The binder covers a patch of β-strands and adjoining loops on the target, a DUF3244 domain-containing protein from Bacteroides. This surface has exposed hydrophobic side chains with acidic residues beside them. The starting design, an 82-residue minibinder, meets it mainly through helices 1 and 2.

Target sequence: MKKSLFIAMCCSLFFVSSLYAETYDSNLINLQAGRDKSFRPTSVVETAIPITATIDVDLVTLSFTSNLGNATVTIENSLGEVVYENTLNAQAGTILPISLAGSESDTYYIEINSGSKKWFGEFDL

Starting binder sequence: QKKKFSEEELERRIETLERLGDQYEQYLEQNAQQQQQSQAQQQTAELFYQALQEYIQYLLNYADKYPVPSSYRRRIERRRRQ

Predicted starting complex, target first:
């Protein structure tokens, strides 16, 4: 009589673990806006950051939510060495994966430049 | 690779490759459905493909250097054909 409830309970625990794994399988890279020359430095209202950055093991993924046009993406290690640099025409909906496979364990810094705007963050491998 | 991955570390990388490959196919399908052939989308698709190929090549190099289960090598090779 209680066997089906017990099985359902075990399946629920398994599904919850799977759901949590999916929701936590990527580490958010917190991006910060840099100074914009046309932007007041003491503004209390921040514009939404038009880029979501995540890292999954050694794969960084950028998701663009606005049209940024020509954007340069640079990743440096803690010694300031550039390990990735590319330019793309970033549009809303653009997804850019970046492979850091084989890279040393270190703290890395990512910077995205578009015109006078920049965003930056850091992450560990 | 300077040291052998644990089974867990290797599995996570194989799963990462599979997600990257699935995302690439999905990205190409979405572009085709929008019937867009913009230069920006083509440039992005090339960078996407480059990231996929770099990840595949790294894992193949690992598999040449260290013994891996045959099922893992098959999973890597499946993505090579994308």
């Amino acid at each position: 009589m209680k066997k089906s409830l017990f099985i359902a309970m075990c399946c629920s625990l398994f599904f919850v673990s799977s759901l949590y794994a999916e929701t936590y399988d990527s580490n958010l890279i917190n991006l910060q806006a840099g100074r914009d020359k046309s932007f007041r430095p003491t503004s209390v209202v921040e514009t939404a950051i038009p880029i979501t950055a995540t890292i999954d093991v050694d794969l960084v993924t950028l998701s663009f939510t606005s049209n940024l046009g020509n954007a340069t993406v640079t990743i440096e290690n803690s010694l300031g060495e550039v390990v990735y640099e590319n330019t793309l025409n970033a549009q809303a909906g653009t997804i850019l994966p970046i492979s850091l496979a084989g890279s040393e364990s270190d703290t890395y810094y990512i910077e995205i430049n578009s015109g006078s705007k920049k965003w930056f963050g850091e992450f560990d491998l | 690779q300077k040291k052998k991955f644990s089974e867990e570390e290797l599995e996570r990388r194989i799963e990462t490759l599979e997600r990257l490959g699935d995302q690439y196919e999905q990205y190409l399908e979405q572009n085709a459905q929008q019937q867009q052939q913009s230069q920006a989308q083509q440039q992005t698709a090339e960078l996407f493909y480059q990231a996929l190929q770099e990840y595949i090549q790294y894992l193949l190099n690992y598999a040449d250097k260290y013994p891996v289960p045959s099922s893992y090598r098959r999973r890597i090779e499946r993505r090579r054909r994308q």

Every structure and outcome here comes from calculation, with nothing measured. All replacements are in the binder.

## Trial 1

Q: What does Arg12Lys do in helix 1?

A: Predicted binding is essentially unchanged. Arginine rests against target Val57, while the shorter lysine keeps the positive charge but only grazes it, suggesting that this contact matters little. The starting design remains the running best.

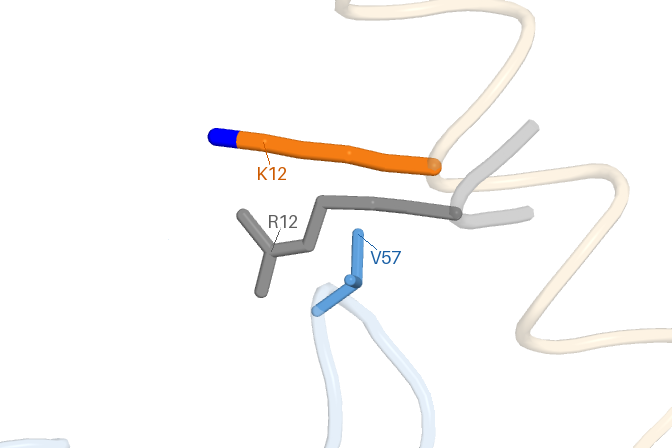
Arg12Lys beside target Val57, with the old side chain in gray, the new one in orange and the target in blue. The close-ups each come from a single predicted structure, whose polar contacts are dashed; the description keeps to bonds found in a majority of the models.

## Trial 2

Q: How does Phe48Tyr fare in helix 2?

A: It brings a large predicted loss. Phenylalanine lies against target Pro97, and tyrosine reaches both Pro97 and Ile95. Other contacts rearrange, with binder Leu20 leaving target Pro97. The added hydroxyl may be poorly accommodated on this hydrophobic patch.

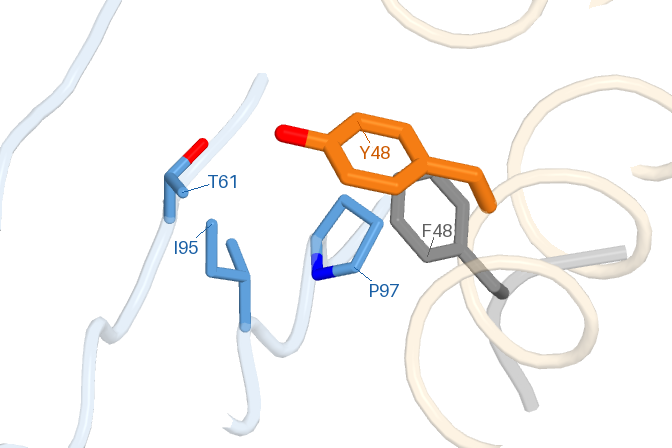
Phe48Tyr with target Thr61, Ile95 and Pro97.

## Trial 3

Q: What comes of Arg13Lys+Leu47Asn+Tyr55Ser, across helices 1 and 2?

A: The combination is predicted to bind better and becomes the running best. Lys13 keeps arginine's salt bridge to target Asp58, gives up Val57 and adds a hydrogen bond to the backbone of Ala101. Where Leu47 leans on target Asn86 and Leu96, Asn47 retains Leu96 and hydrogen-bonds to the backbone of Ile95, as binder Thr44 now does too. Ser55 loses tyrosine's hydrogen bond to target Asp58 and only brushes the surface.

Pairing polar side chains with exposed backbone may outweigh the lost tyrosine contacts, but no single replacement can be credited.

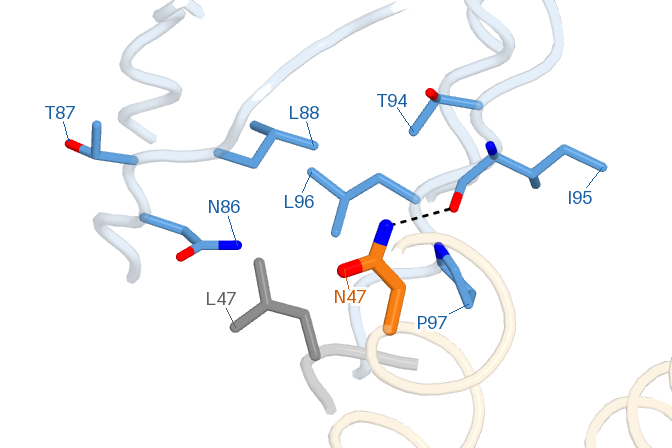
Leu47Asn among target residues including Asn86, Ile95 and Leu96.

## Trial 4

Q: What is the effect of Lys3Arg+Arg12Gly+Asn47Met?

A: The set is disfavored by the calculation. Met47 sits against target Leu88 and Leu96 but cannot make asparagine's hydrogen bond to the Ile95 backbone. Gly12 loses a faint touch on target Val57, and binder position 3 has no lasting contact either way. The missing hydrogen bond or glycine's tendency to loosen a helix could be responsible.

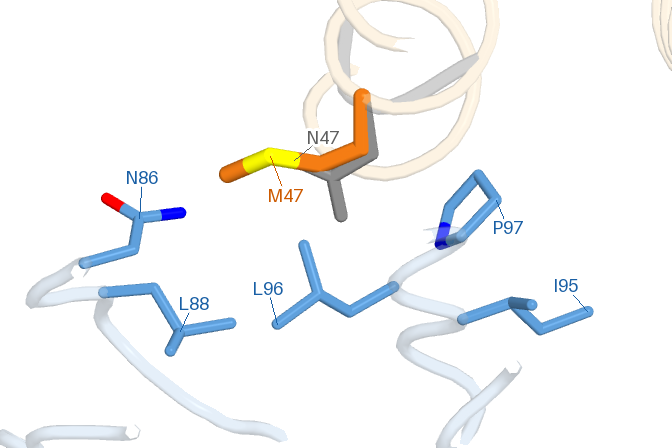
Asn47Met near target Leu88, Ile95 and Leu96, with the old binder overlaid on the new pose.

## Trial 5

Q: How does Lys13Tyr+Thr44Asp+Ser55Leu compare with the running best?

A: It is predicted to bind much worse, and no reliable bound arrangement emerges. Tyr13 removes the charge that pairs with target Asp58. Asp44 puts a negative charge where threonine nestles against target Ile95 and bonds to its backbone, while Leu55 adds bulk near target Ser99 and Ala101. Any of these might contribute.

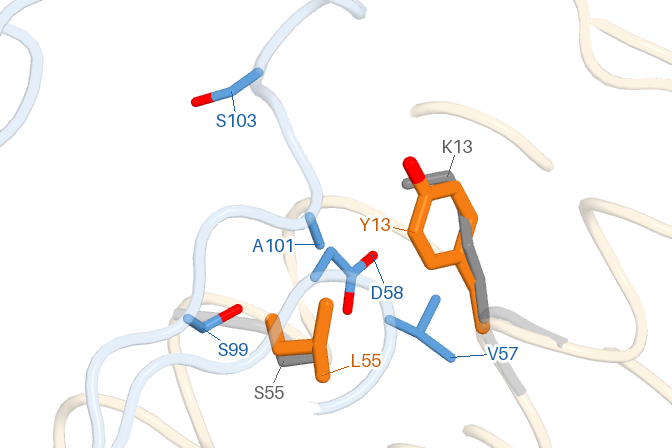
Lys13Tyr+Ser55Leu overlaid on the earlier pose, near target Asp58, Ser99 and Ala101.

## Trial 6

Q: What happens with Tyr24Ser in helix 1?

A: The predicted loss is large, and the binder's placement becomes uncertain. Binder Tyr24 has no persistent contact with the target, so the interface offers no explanation. Its ring may help support the binder's own fold.

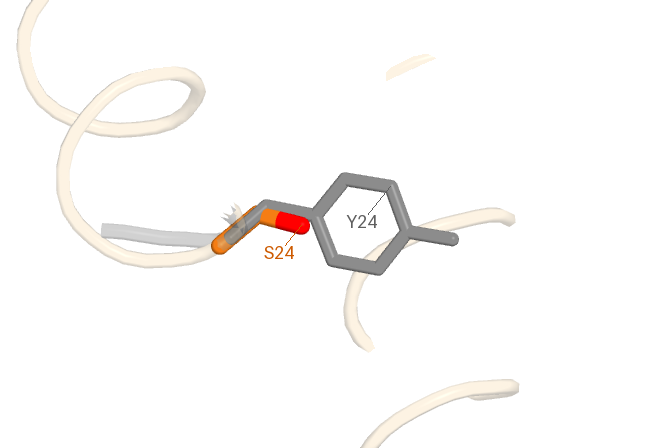
Tyr24Ser overlaid on the earlier pose, with no target residue near enough to draw.

## Trial 7

Q: What does Lys13Leu do in helix 1?

A: It is predicted to diminish binding sharply, leaving no dependable model of the complex. Leucine can supply neither lysine's salt bridge to target Asp58 nor its hydrogen bond to the Ala101 backbone. Since arginine also forms the bridge, this position appears to need a long, positive side chain.

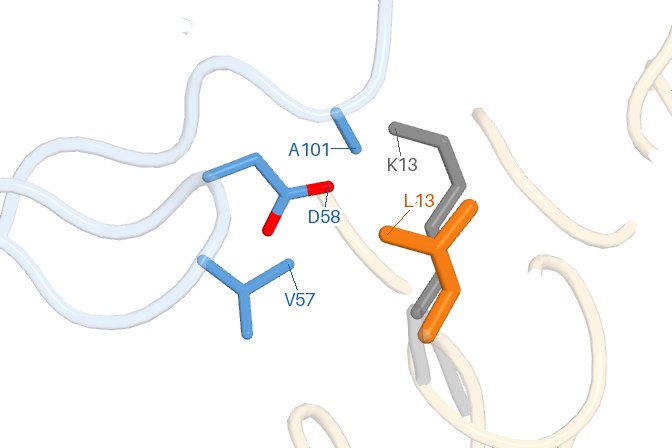
Lys13Leu overlaid on the earlier pose, beside target Val57, Asp58 and Ala101.

## Trial 8

Q: How does Ala51Leu in helix 2 turn out?

A: The calculation strongly disfavors it. Alanine fits against target Pro97, and leucine extends to Ile98 and Ser99 as well, but binder Leu20 loses target Leu59. The larger side chain may wedge the surfaces apart, so touching more of the target need not mean a better fit.

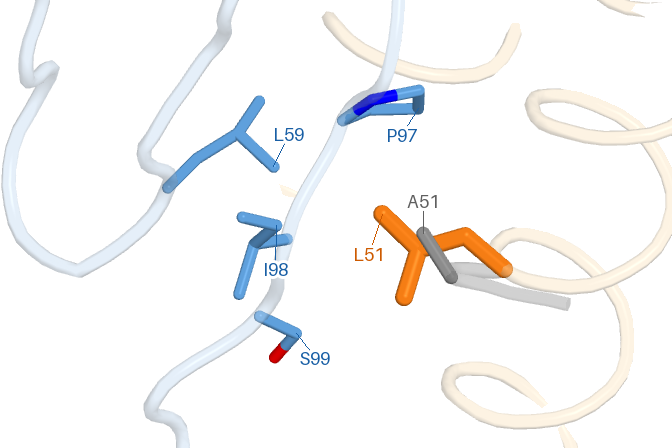
Ala51Leu with target Leu59, Pro97, Ile98 and Ser99.

## Trial 9

Q: What follows from Arg81His, near the binder's C-terminus?

A: It gives a predicted gain and joins the running best. Neither arginine nor histidine makes a lasting contact with the target from this loop. The replacement reduces the positive charge of an arginine-rich tail, but the contacts do not explain the gain.

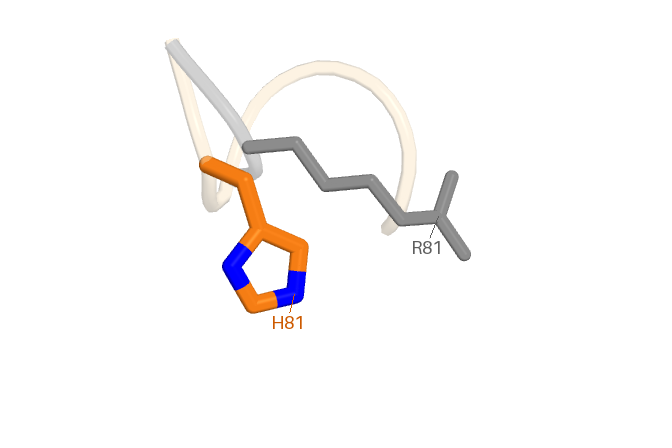
Arg81His, with no target residue near enough to draw.

## Trial 10

Q: How does Lys2Arg+Arg19Gln+Ala51Leu fare?

A: This variant is predicted to bind far worse and cannot be placed reliably. Gln19 lacks the charge for arginine's salt bridge to target Asp56, while binder Lys2 has no stable contact to lose. Ala51Leu, over target Pro97, is already strongly disfavored alone, so the cost of removing the bridge is unknown.

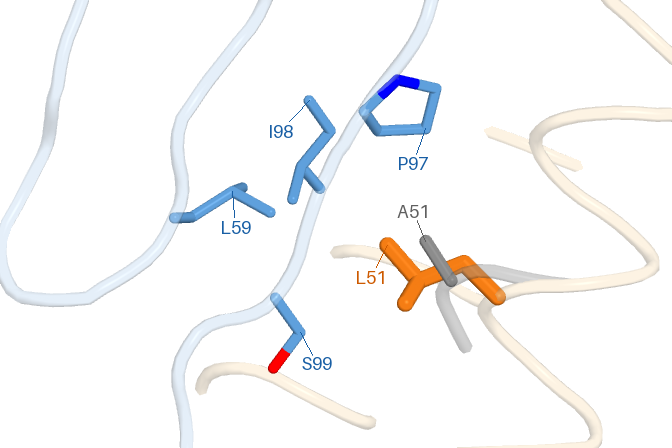
Ala51Leu near target Leu59, Pro97, Ile98 and Ser99.

## Trial 11

Q: What is the effect of Ala40Val in helix 2?

A: A large predicted loss results. Alanine skims the target from Gln91 to Thr94, whereas valine presses on Gln91 and Gly93. Binder Gln43 also gains hydrogen bonds to target Thr94 and the Asn89 backbone, so lost contacts are not the explanation. Valine may crowd this close approach, and its branched shape suits a helix less well.

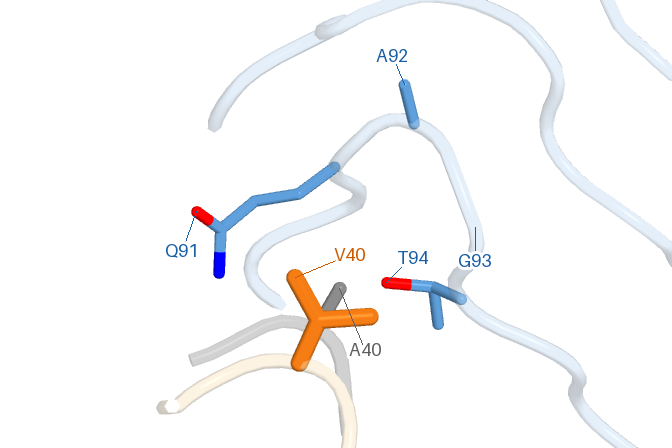
Ala40Val facing target Gln91, Ala92, Gly93 and Thr94.

## Trial 12

Q: What about Ala40Leu at the same position?

A: It too is predicted to diminish binding greatly, and the binder finds no convincing position on the target. Leucine is comfortable in helices, so bulk against the target's Gln91 to Thr94 stretch is the likelier problem shared with valine.

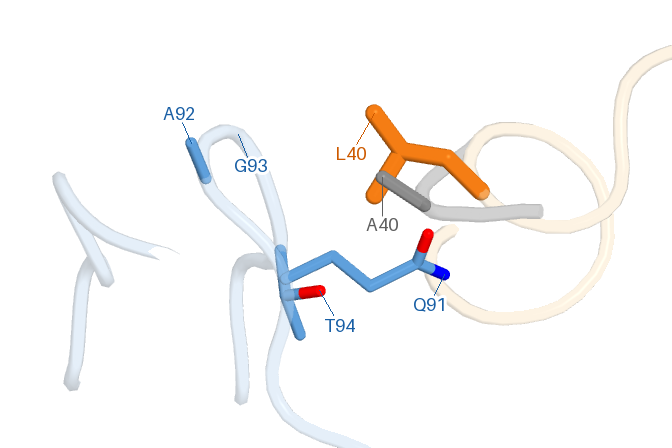
Ala40Leu overlaid on the earlier pose, facing target Gln91 through Thr94.

## Trial 13

Q: What does Thr16Ile do in helix 1?

A: The calculation is indifferent, and the running best keeps threonine. Threonine touches target Leu59, while isoleucine also reaches Asp56 and Val57. Among other shifts, binder Lys2 forms a salt bridge with target Glu104 and binder Thr44 stops resting on target Ile95. These changes may offset one another.

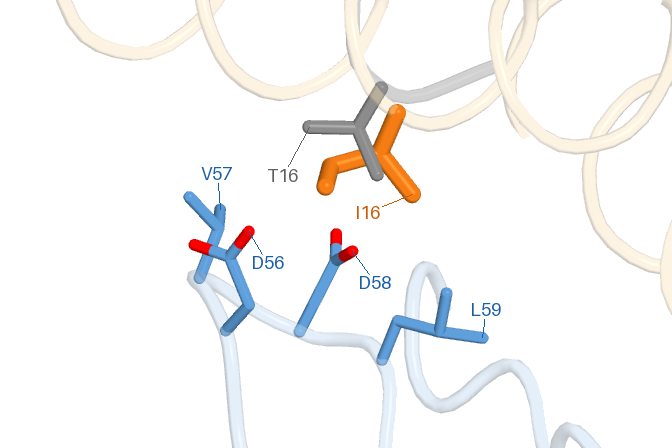
Thr16Ile near target Asp56, Val57 and Leu59, with the old binder overlaid on the new pose.

## Trial 14

Q: What comes of Lys2Glu+Phe5Ile+Phe48Gln?

A: Together they cause a large predicted loss, with no trustworthy bound structure. Gln48 puts a polar amide in place of the ring covering target Ile95 and Pro97, a plausible cost. However, the binder's N-terminal loop also undergoes a charge reversal and loses the ring that grazes target Ala101, so the causes cannot be separated.

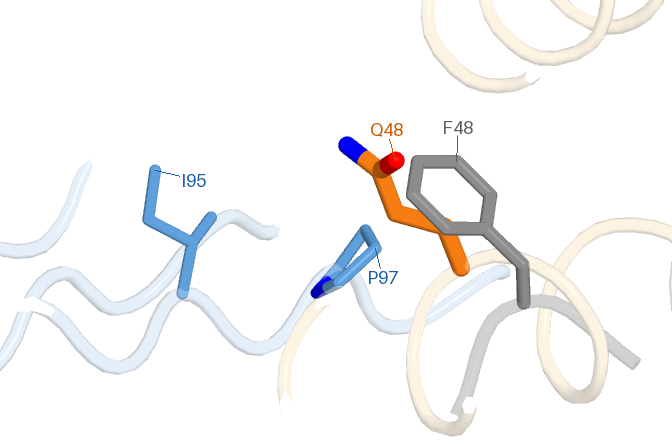
Phe48Gln beside target Ile95 and Pro97.

## Trial 15

Q: How does Phe5His fare in the N-terminal loop?

A: It is predicted to bind much worse. Phenylalanine's light touch on target Ala101 disappears, while binder Lys2 gains a hydrogen bond to the backbone of target Gly102. Such modest changes hardly explain the result. The more hydrophobic ring may help hold the loop against the rest of the binder.

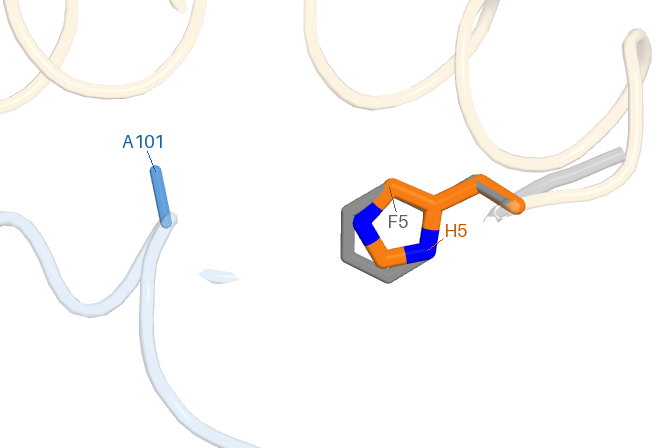
Phe5His near target Ala101.

## Trial 16

Q: What happens with Glu54Asp in helix 2?

A: It is predicted to boost binding and enters the running best. Glutamate has no lasting target contact, and aspartate just brushes target Ser99. Further along the helix, binder Tyr58 settles against target Ser99 and binder Leu59 against target Ala101. A shorter side chain of the same charge may let this part of the helix sit closer.

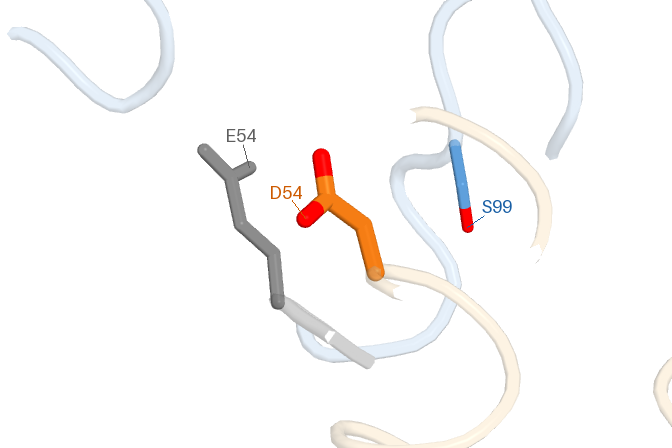
Glu54Asp beside target Ser99.

## Trial 17

Q: How does Lys4Pro+Glu15Gln+Leu28Ala compare with the running best?

A: It is strongly disfavored by the calculation. None of these positions, in the N-terminal loop and helix 1, steadily contacts the target before or after. Yet binder Tyr58 loses target Ser99 and binder Leu59 loses target Ala101, while contacts appear at target Ile95 and Gly93. An indirect change in the binder's shape is possible, though no one replacement can be blamed.

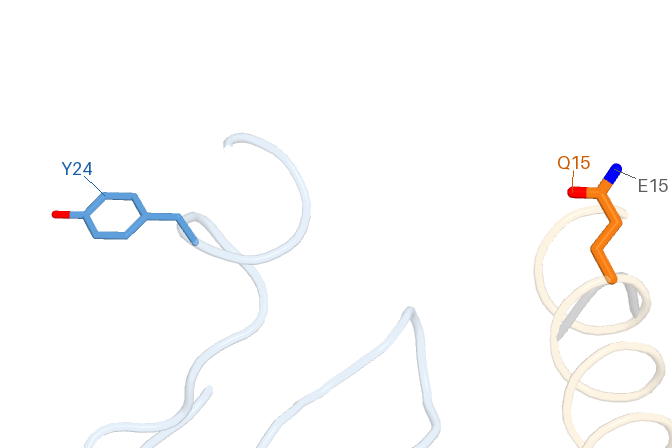
Glu15Gln with the target's Tyr24.

## The resulting design

The overall best design comes from trial 16 and carries Arg13Lys+Leu47Asn+Glu54Asp+Tyr55Ser+Arg81His. It is predicted to bind far better than the start, and its interface is modelled with confidence.

Final binder sequence: QKKKFSEEELERKIETLERLGDQYEQYLEQNAQQQQQSQAQQQTAENFYQALQDSIQYLLNYADKYPVPSSYRRRIERRRHQ

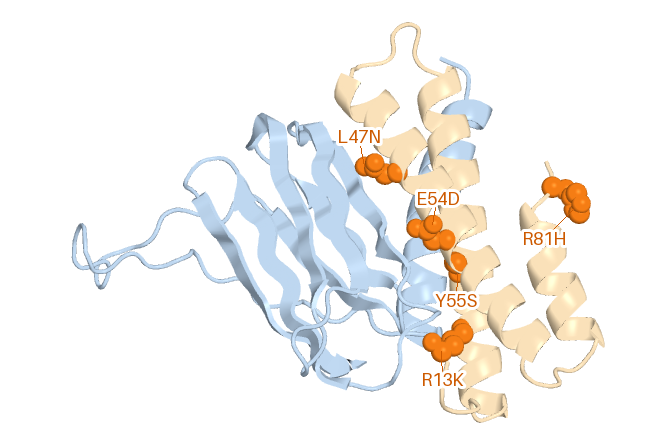
The whole final complex, with the target in pale blue, the binder in pale orange and side chains that differ from the start as orange spheres.

## What this target wants from a binder

On helix 1, the predictions favor positive side chains facing the target's acids. Lys13, paired with target Asp58, has the clearest support, while Arg19, paired with target Asp56, is never tested alone. Binder Thr16 and Leu20 cover target Leu59, and isoleucine serves about equally at position 16.

On helix 2, they favor phenylalanine at 48 over target Ile95 and Pro97, and small alanines at 40 and 51, where the surfaces come close. Polar Thr44 and Asn47 hydrogen-bond to the backbone of target Ile95, though their support comes only from combined replacements. Aspartate is preferred to glutamate at 54, with binder Tyr58 and Leu59 lying against the target around Ala101.

The predictions argue against enlarging binder positions 40 or 51, removing the charge at 13, or adding a hydroxyl to Phe48. They also favor keeping binder Phe5 and Tyr24 and having histidine at 81, so a residue with little or no target contact should not be assumed free to change.